# Mutating a minibinder against a Luteipulveratus DUF1203 protein

The target was a DUF1203 domain-containing protein from Luteipulveratus, possibly just one domain of it: MTTTQAHAIDPIRLKQIWRDRTDERGNPLQAYDSDETFPLRCCLRQSRTGEEIALISYAPLAGRSPWAERGPVFIHLRPCDGYADEGLPADHRHGARVLRSYRHDGTMDYDGIVVTEPGDDLEPVLADLLTDPRRHEVHVRSVTAQCFTYRVTRSGEEPLA

The starting design was a 63-residue minibinder: HPRHSAAEAVELAAKHLLIPGSNFTVDEVIQAAYLINGDPGRFADPLSDEEDAEIERKVEAKR

Predicted starting complex, target first:
């Protein structure tokens, strides 16, 4: 039993993206053609070679922040089963990341920003951050380009709608 | 090790993102280049000034 829960991209927003065949900025969904595999944010696993995937423009907090936190993520080109596992995704549980904490009103808690080192297990760091009840969710991002990876809440809670 | 040189990753991102009907920003193209390179934050060095300028030219030419 873990104390933290990762969340893929909001399934409601993804269903609309798949129905519209565009991301939320109106960019057409287009298959990304490559022999390589990539991390998917719709389901939080690594893609398989040949899987139909797309790059989209995505903002996890969708207009709650006065600063733009929009950027590219990979998703499946067509609807998938999402992320239903307990806790953090195995493919993205360790590593150097920037962790950004957010309050219930969508504002960032600057005292809750942590940078982890290569090889670090993210779970204990996320659990510690989420002991503060003022923090509703934490976003996991890469260090250099700060590309969005996933949102984390306490177990049993949901990220901001 | 990164999958591609910075120049190769930028070209792949630009080729895919800078198509008719799209509105990706320069920053989004750069972030996508990192993501395409197999592990966000895996570039050995930051993109050069020339690589940044090339992205800007491609974005402007799309207009």
């Amino acid at each position: 039993m873990t104390t933290t829960q990762a969340h893929a991209i909001d399934p409601i927003r993804l269903k609309q993206i798949w129905r519209d065949r565009t991301d939320e900025r109106g960019n057409p969904l287009q298959a990304y053609d490559s022999d390589e595999t990539f991390p998917l944010r719709c389901c939080l696993r690594q893609s398989r070679t040949g899987e139909e995937i797309a790059l989209i423009s995505y903002a996890p907090l969708a207009g709650r922040s006065p600063w733009a936190e929009r950027g590219p993520v990979f998703i499946h080109l067509r609807p998938c089963d999402g992320y239903a596992d307990e806790g953090l995704p195995a493919d993205h549980r360790h590593g150097a990341r920037v962790l950004r904490s957010y309050r219930h009103d969508g504002t960032m808690d600057y005292d809750g920003i942590v940078v982890t080192e290569p090889g670090d297990d993210l779970e204990p760091v996320l659990a510690d951050l989420l002991t503060d009840p003022r923090r509703h969710e934490v976003h996991v991002r890469s260090v250099t380009a700060q590309c969005f990876t996933y949102r984390v809440t306490r177990s049993g809670e949901e990220p901001l709608a | 090790h990164p999958r591609h040189s910075a120049a190769e990753a930028v070209e792949l991102a630009a080729k895919h993102l800078l198509i008719p009907g799209s509105n990706f920003t320069v920053d989004e193209v750069i972030q996508a280049a990192y993501l395409i390179n197999g592990d966000p934050g895996r570039f050995a060095d930051p993109l050069s000034d020339e690589e940044d300028a090339e992205i800007e030219r491609k974005v402007e030419a799309k207009r």

The site combined target strands, carrying Leu55 to Ser57 and Pro72 to Phe74, with surrounding loops, notably Arg25 to Phe38 and Ser142 to Cys147. The binder's first helix met target Gln30, Tyr32 and Leu55, while its second lay across Pro72 and reached Thr144 and Ala145. All structures here were computed, and every gain, loss or preservation of binding was a prediction rather than a measurement.

## P40D

Replacing Pro40, in the binder loop after the second helix, with aspartate ranked better than the starting design. The proline had only grazed target Ser142, and the aspartate made similarly faint contact with Arg97 and Ser142 to Thr144. A negative charge near Arg97 may have helped, although this model showed no salt bridge. The variant became the working design.

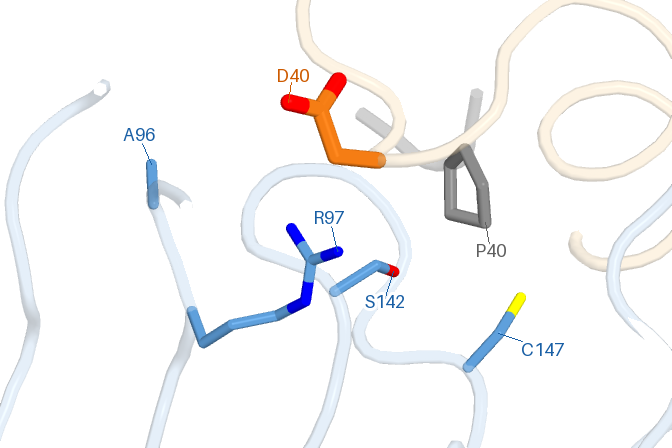
P40D with target Ala96, Arg97, Ser142 and Cys147, showing the old side chain in gray, the new one in orange and target residues in blue. In every panel, a dashed line is a polar contact in that particular model; some don't hold up in repeat predictions, and the text doesn't count them.

## E28N

E28N, in the second helix, scored far below the working design. Glu28 had hydrogen-bonded to target Ser57 and rested against Arg70 and Pro72, whereas asparagine held no lasting contact. The shorter, neutral side chain probably could not reach across to the strand.

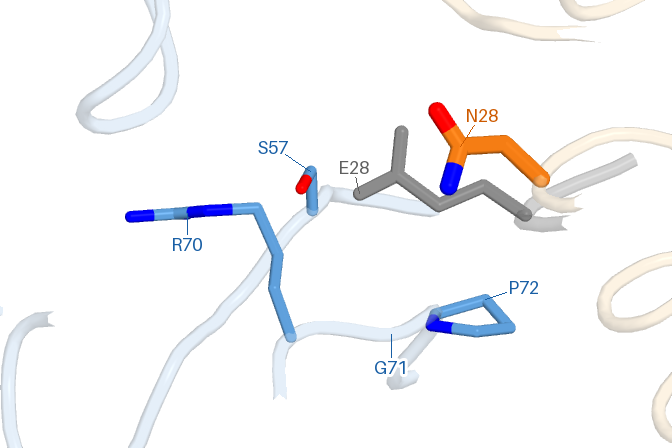
E28N with target Ser57, Arg70, Gly71 and Pro72.

## F24I

The calculation strongly disfavored F24I, in the loop between the helices. Phe24 had lain against target Asn27, Ile56 and Ser57, but isoleucine reached only Asn27, and neighboring binder Asn23 lost hydrogen bonds to Arg25 and Asn27. Hydrophobicity alone was apparently no substitute for a broad ring.

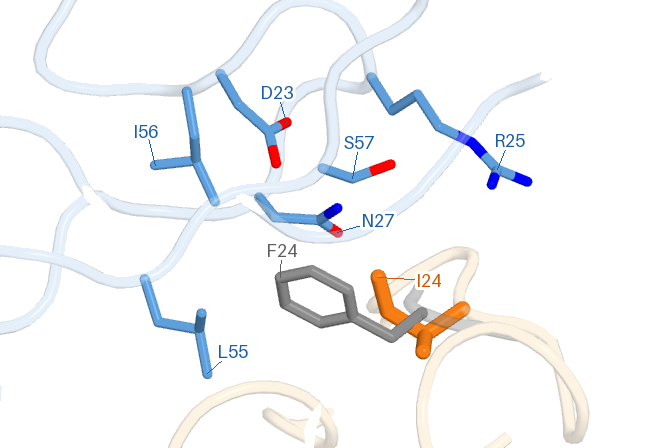
F24I with target Asp23, Arg25, Asn27, Leu55, Ile56 and Ser57.

## A44V

A44V, further along the loop carrying Asp40, ranked far better. Ala44 had made no persistent contact, while Val44 formed a backbone hydrogen bond to target Thr144. Binder Asp39 also gained packing against Ser142 and a hydrogen bond to the Val143 backbone. Because valine bonded through its main chain, its branched side chain may have acted indirectly, by settling the loop. The working design now carried P40D and A44V.

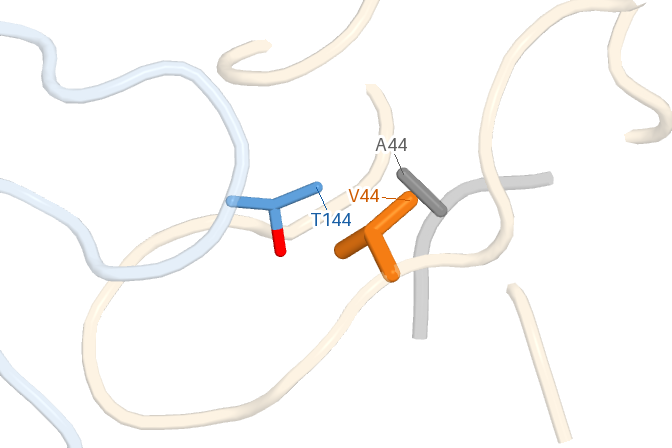
A44V with target Thr144.

## D39W

Tryptophan in place of binder Asp39, in the same loop, was predicted to be highly deleterious. The aspartate had hydrogen-bonded to the side chains of target Ser142 and Thr144 and to the backbone from Val143 to Ala145. Tryptophan gave up this network and leaned on the target's Pro39 instead. A compact carboxylate suits such a cluster of hydroxyls and backbone amides, which a bulky indole presumably could not satisfy.

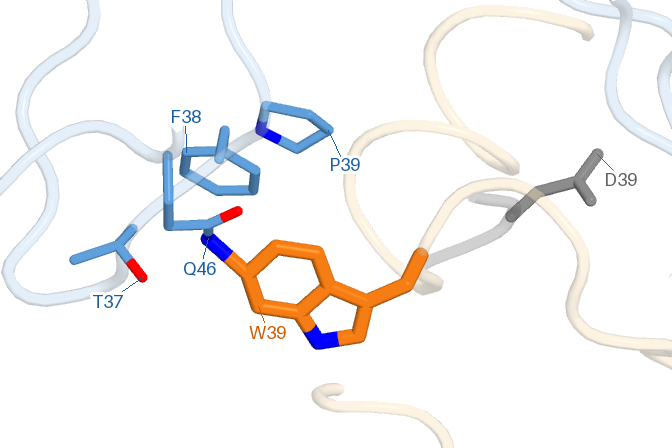
D39W with target Thr37, Phe38, Pro39 and Gln46, the old binder overlaid on the new pose.

## D40R

D40R ranked far worse than the working design. By this stage Asp40 had formed salt bridges with the target's Arg41 and Arg97, hydrogen-bonded to its His92 and packed against its Pro39. Arginine kept no stable contact, most likely because its positive charge was repelled by that basic patch.

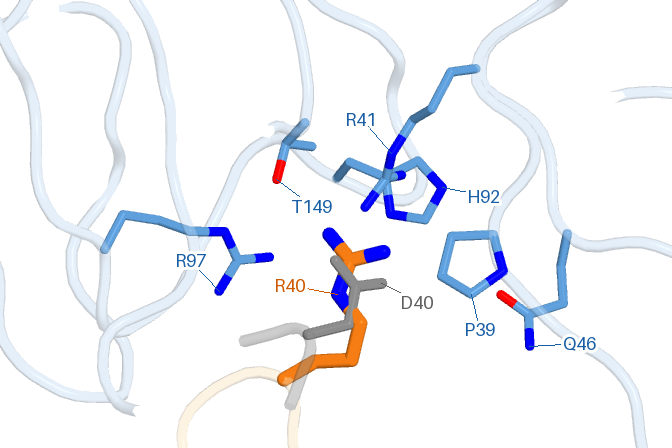
D40R with target Pro39, Arg41, Gln46, His92, Arg97 and Thr149.

## G21P

G21P, between the helices, was heavily disfavored. Gly21 had skimmed target Gly26 to Pro28, and proline still brushed Asn27 and Pro28, so the direct contacts explained little. Proline may have forbidden a loop conformation open to glycine, which would fit binder Ile19 losing its packing against target Gln30.

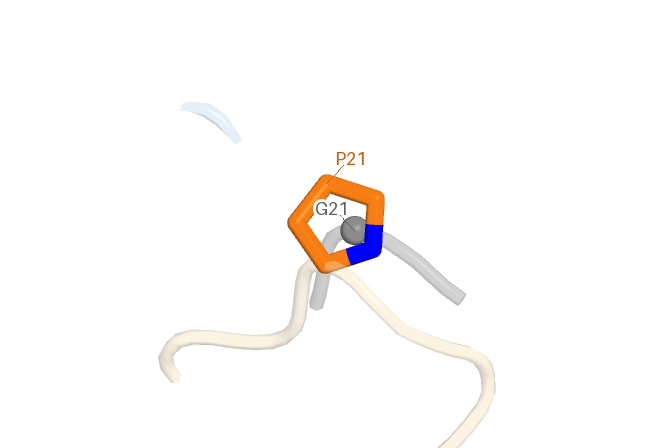
G21P, with no target residue near enough to be drawn.

## I19A

Trimming Ile19, in the same loop, to alanine scored below the working design. Isoleucine had packed against target Gln30, which the lone methyl group scarcely reached. Binder Asn23 also lost hydrogen bonds to target Arg25 and Asn27, suggesting that the larger side chain helped brace the loop.

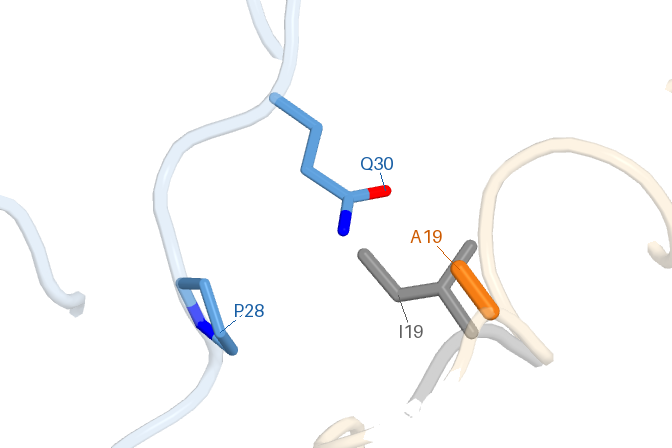
I19A with target Pro28 and Gln30.

## N23D

N23D, also in this loop, was predicted to be about neutral. The Asn23 side chain had hydrogen-bonded to target Asn27 and the Arg25 backbone. Aspartate instead formed a salt bridge with Arg25, while its own backbone bonded to Arg25 and Asn27. The exchange of polar interactions seems to have balanced out, and the working design kept asparagine.

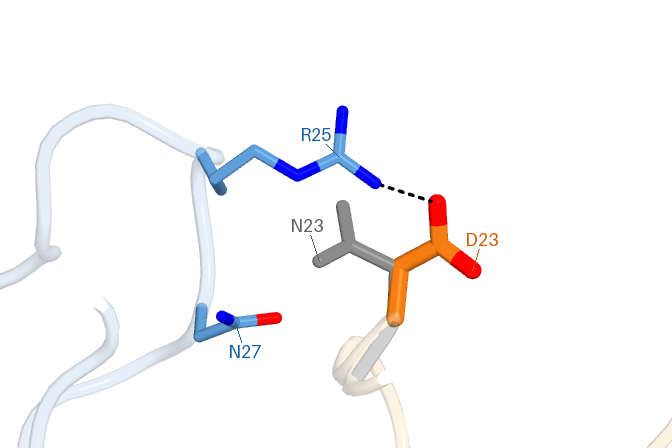
N23D with target Arg25 and Asn27.

## F24Q

Glutamine at binder position 24 scored far below phenylalanine. The packing against target Asn27, Ile56 and Ser57 disappeared, leaving only a glancing contact with Arg25. A flexible polar chain probably offered too little flat surface to lie against the strand.

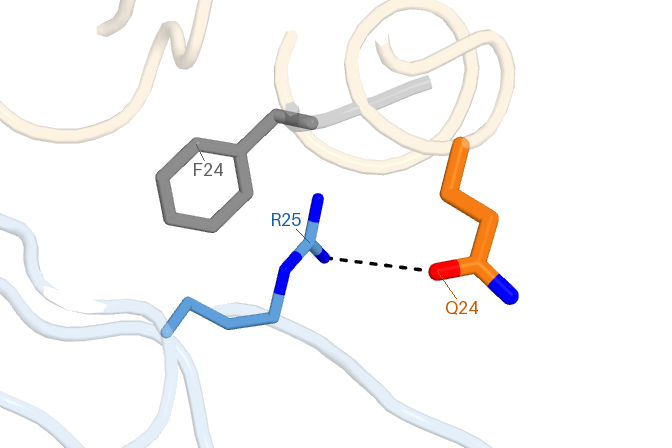
F24Q with target Arg25, the old binder overlaid on the new pose.

## F24S

F24S ranked far worse than the working design. Serine merely brushed target Arg25 and Asn27, and was presumably too small to cover Ile56 and Ser57 as the ring had. Further away, binder His16 and Ile19 lost contacts with target Asp33 and Gln30, respectively.

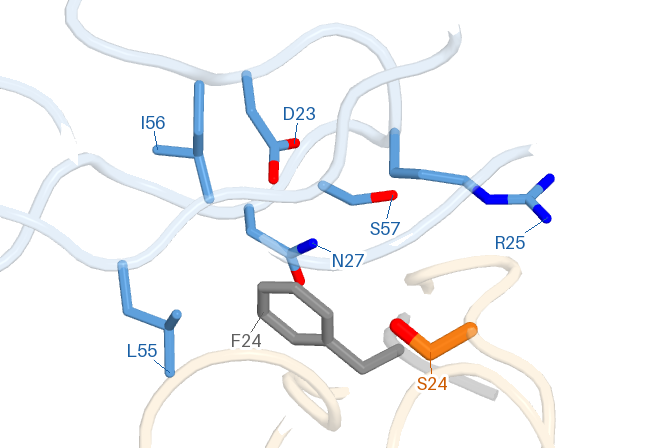
F24S with target Asp23, Arg25, Asn27, Leu55, Ile56 and Ser57.

## L12Q

L12Q, in the first helix, was disfavored by the calculation. Leucine and glutamine alike only grazed target Tyr32, and binder Asp39 lost its hydrogen bond to the target's Val143 backbone. The local contacts did not explain the outcome; perhaps leucine's shape and nonpolar character suited the binder's own packing.

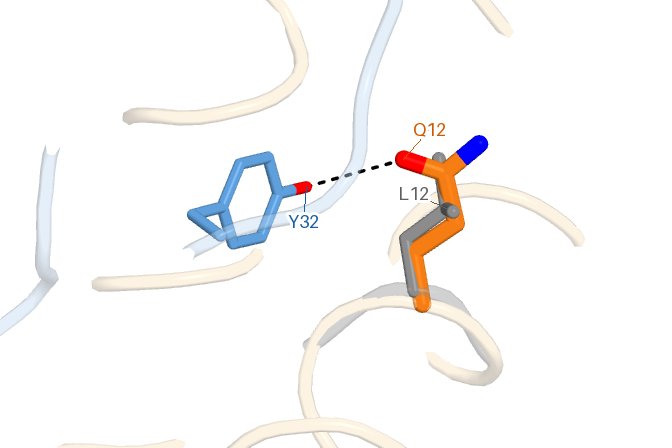
L12Q with target Tyr32.

## V44P

Proline in place of Val44 was predicted to be strongly deleterious. The backbone hydrogen bond to target Thr144 vanished, as did the contacts with Ser142 and Val143 that binder Asp39 had gained with A44V. Proline lacks an amide hydrogen and restricts the main chain, either of which could have upset this loop.

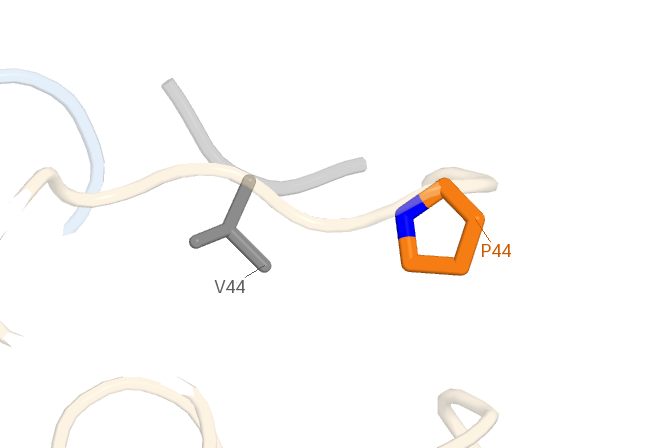
V44P, the old binder overlaid on the new pose, with no target residue near enough to be drawn.

## F24Y

F24Y scored about level with the working design. Tyrosine preserved the packing against target Asn27 and Ser57, lost that against Ile56 and added a hydrogen bond to the Leu55 backbone. Set beside isoleucine, glutamine and serine, this suggested that the aromatic ring was what mattered, with the hydroxyl bringing no net gain. Phe24 was retained.

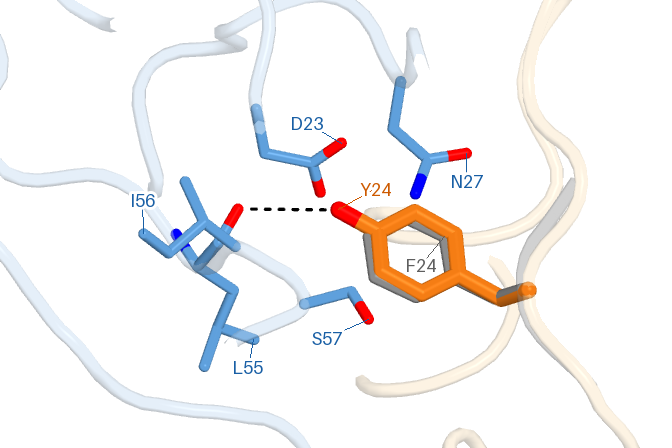
F24Y with target Asp23, Asn27, Leu55, Ile56 and Ser57.

## L12F

Phenylalanine at binder position 12 ranked far worse than leucine. It made the same marginal contact with target Tyr32, but binder Asp39 lost packing against target Ser142 and hydrogen bonds to the Val143 and Thr144 backbone. The link was unclear, though the bulkier ring may have disturbed packing within the binder.

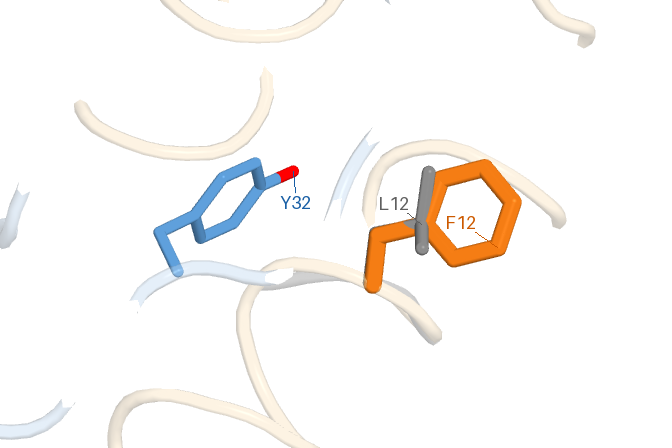
L12F with target Tyr32.

## G41N

G41N, in the loop after the second helix, was predicted to be deleterious. Binder Gly41 had formed a backbone-to-backbone hydrogen bond with target Ala96, whereas asparagine only skimmed Arg97. Binder Asp39 also lost some contact with target Ser142 and Val143. Glycine's lack of a side chain probably allowed the close approach of the main chains.

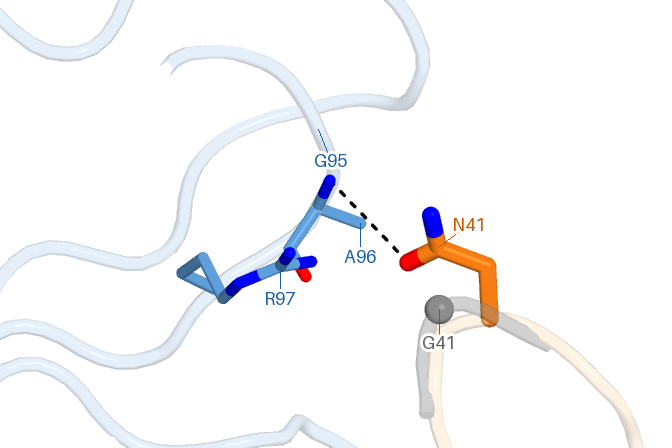
G41N with target Gly95, Ala96 and Arg97, the old binder overlaid on the new pose.

## The final design

The best design carried P40D and A44V. It ranked far better than the start, and its interface was predicted with confidence.

Its sequence was: HPRHSAAEAVELAAKHLLIPGSNFTVDEVIQAAYLINGDDGRFVDPLSDEEDAEIERKVEAKR

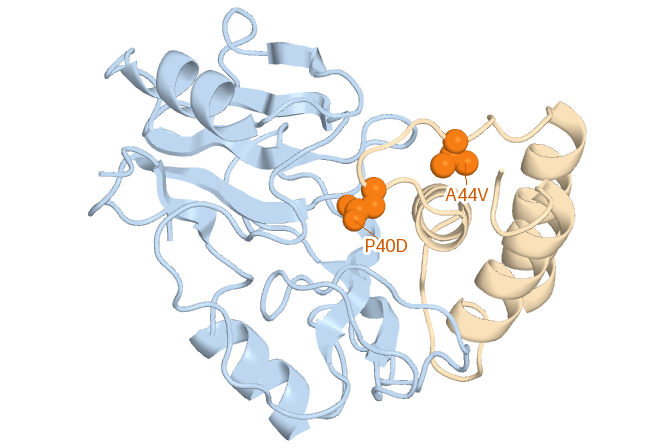
The whole final complex, with the target pale blue, the binder pale orange and the side chains changed from the start as orange spheres.

## What this target wants from a binder

The predictions favored a closely fitted polar loop after the binder's second helix. Position 39 suited an aspartate, bonding to target Ser142 through Ala145, and position 40 another, facing target Arg41, His92 and Arg97. Glycine at binder position 41 and valine at 44 supported backbone hydrogen bonds to target Ala96 and Thr144.

Across the site, the calculation favored an aromatic ring at binder position 24, against target Asn27 and the Leu55 to Ser57 strand, and a glutamate at 28, long enough to reach Ser57. Isoleucine was preferred at 19, against target Gln30, and leucine at 12, while 23 accepted asparagine or aspartate. Binder Gln31, Ala32, Tyr34 and Leu35 also contributed packing, but were never varied.

The changes to avoid, on these predictions, were great bulk at binder position 39, positive charge at 40, a nonaromatic residue at 24, shorter side chains at 19 or 28, proline at 21 or 44, asparagine at 41, and glutamine or phenylalanine at 12.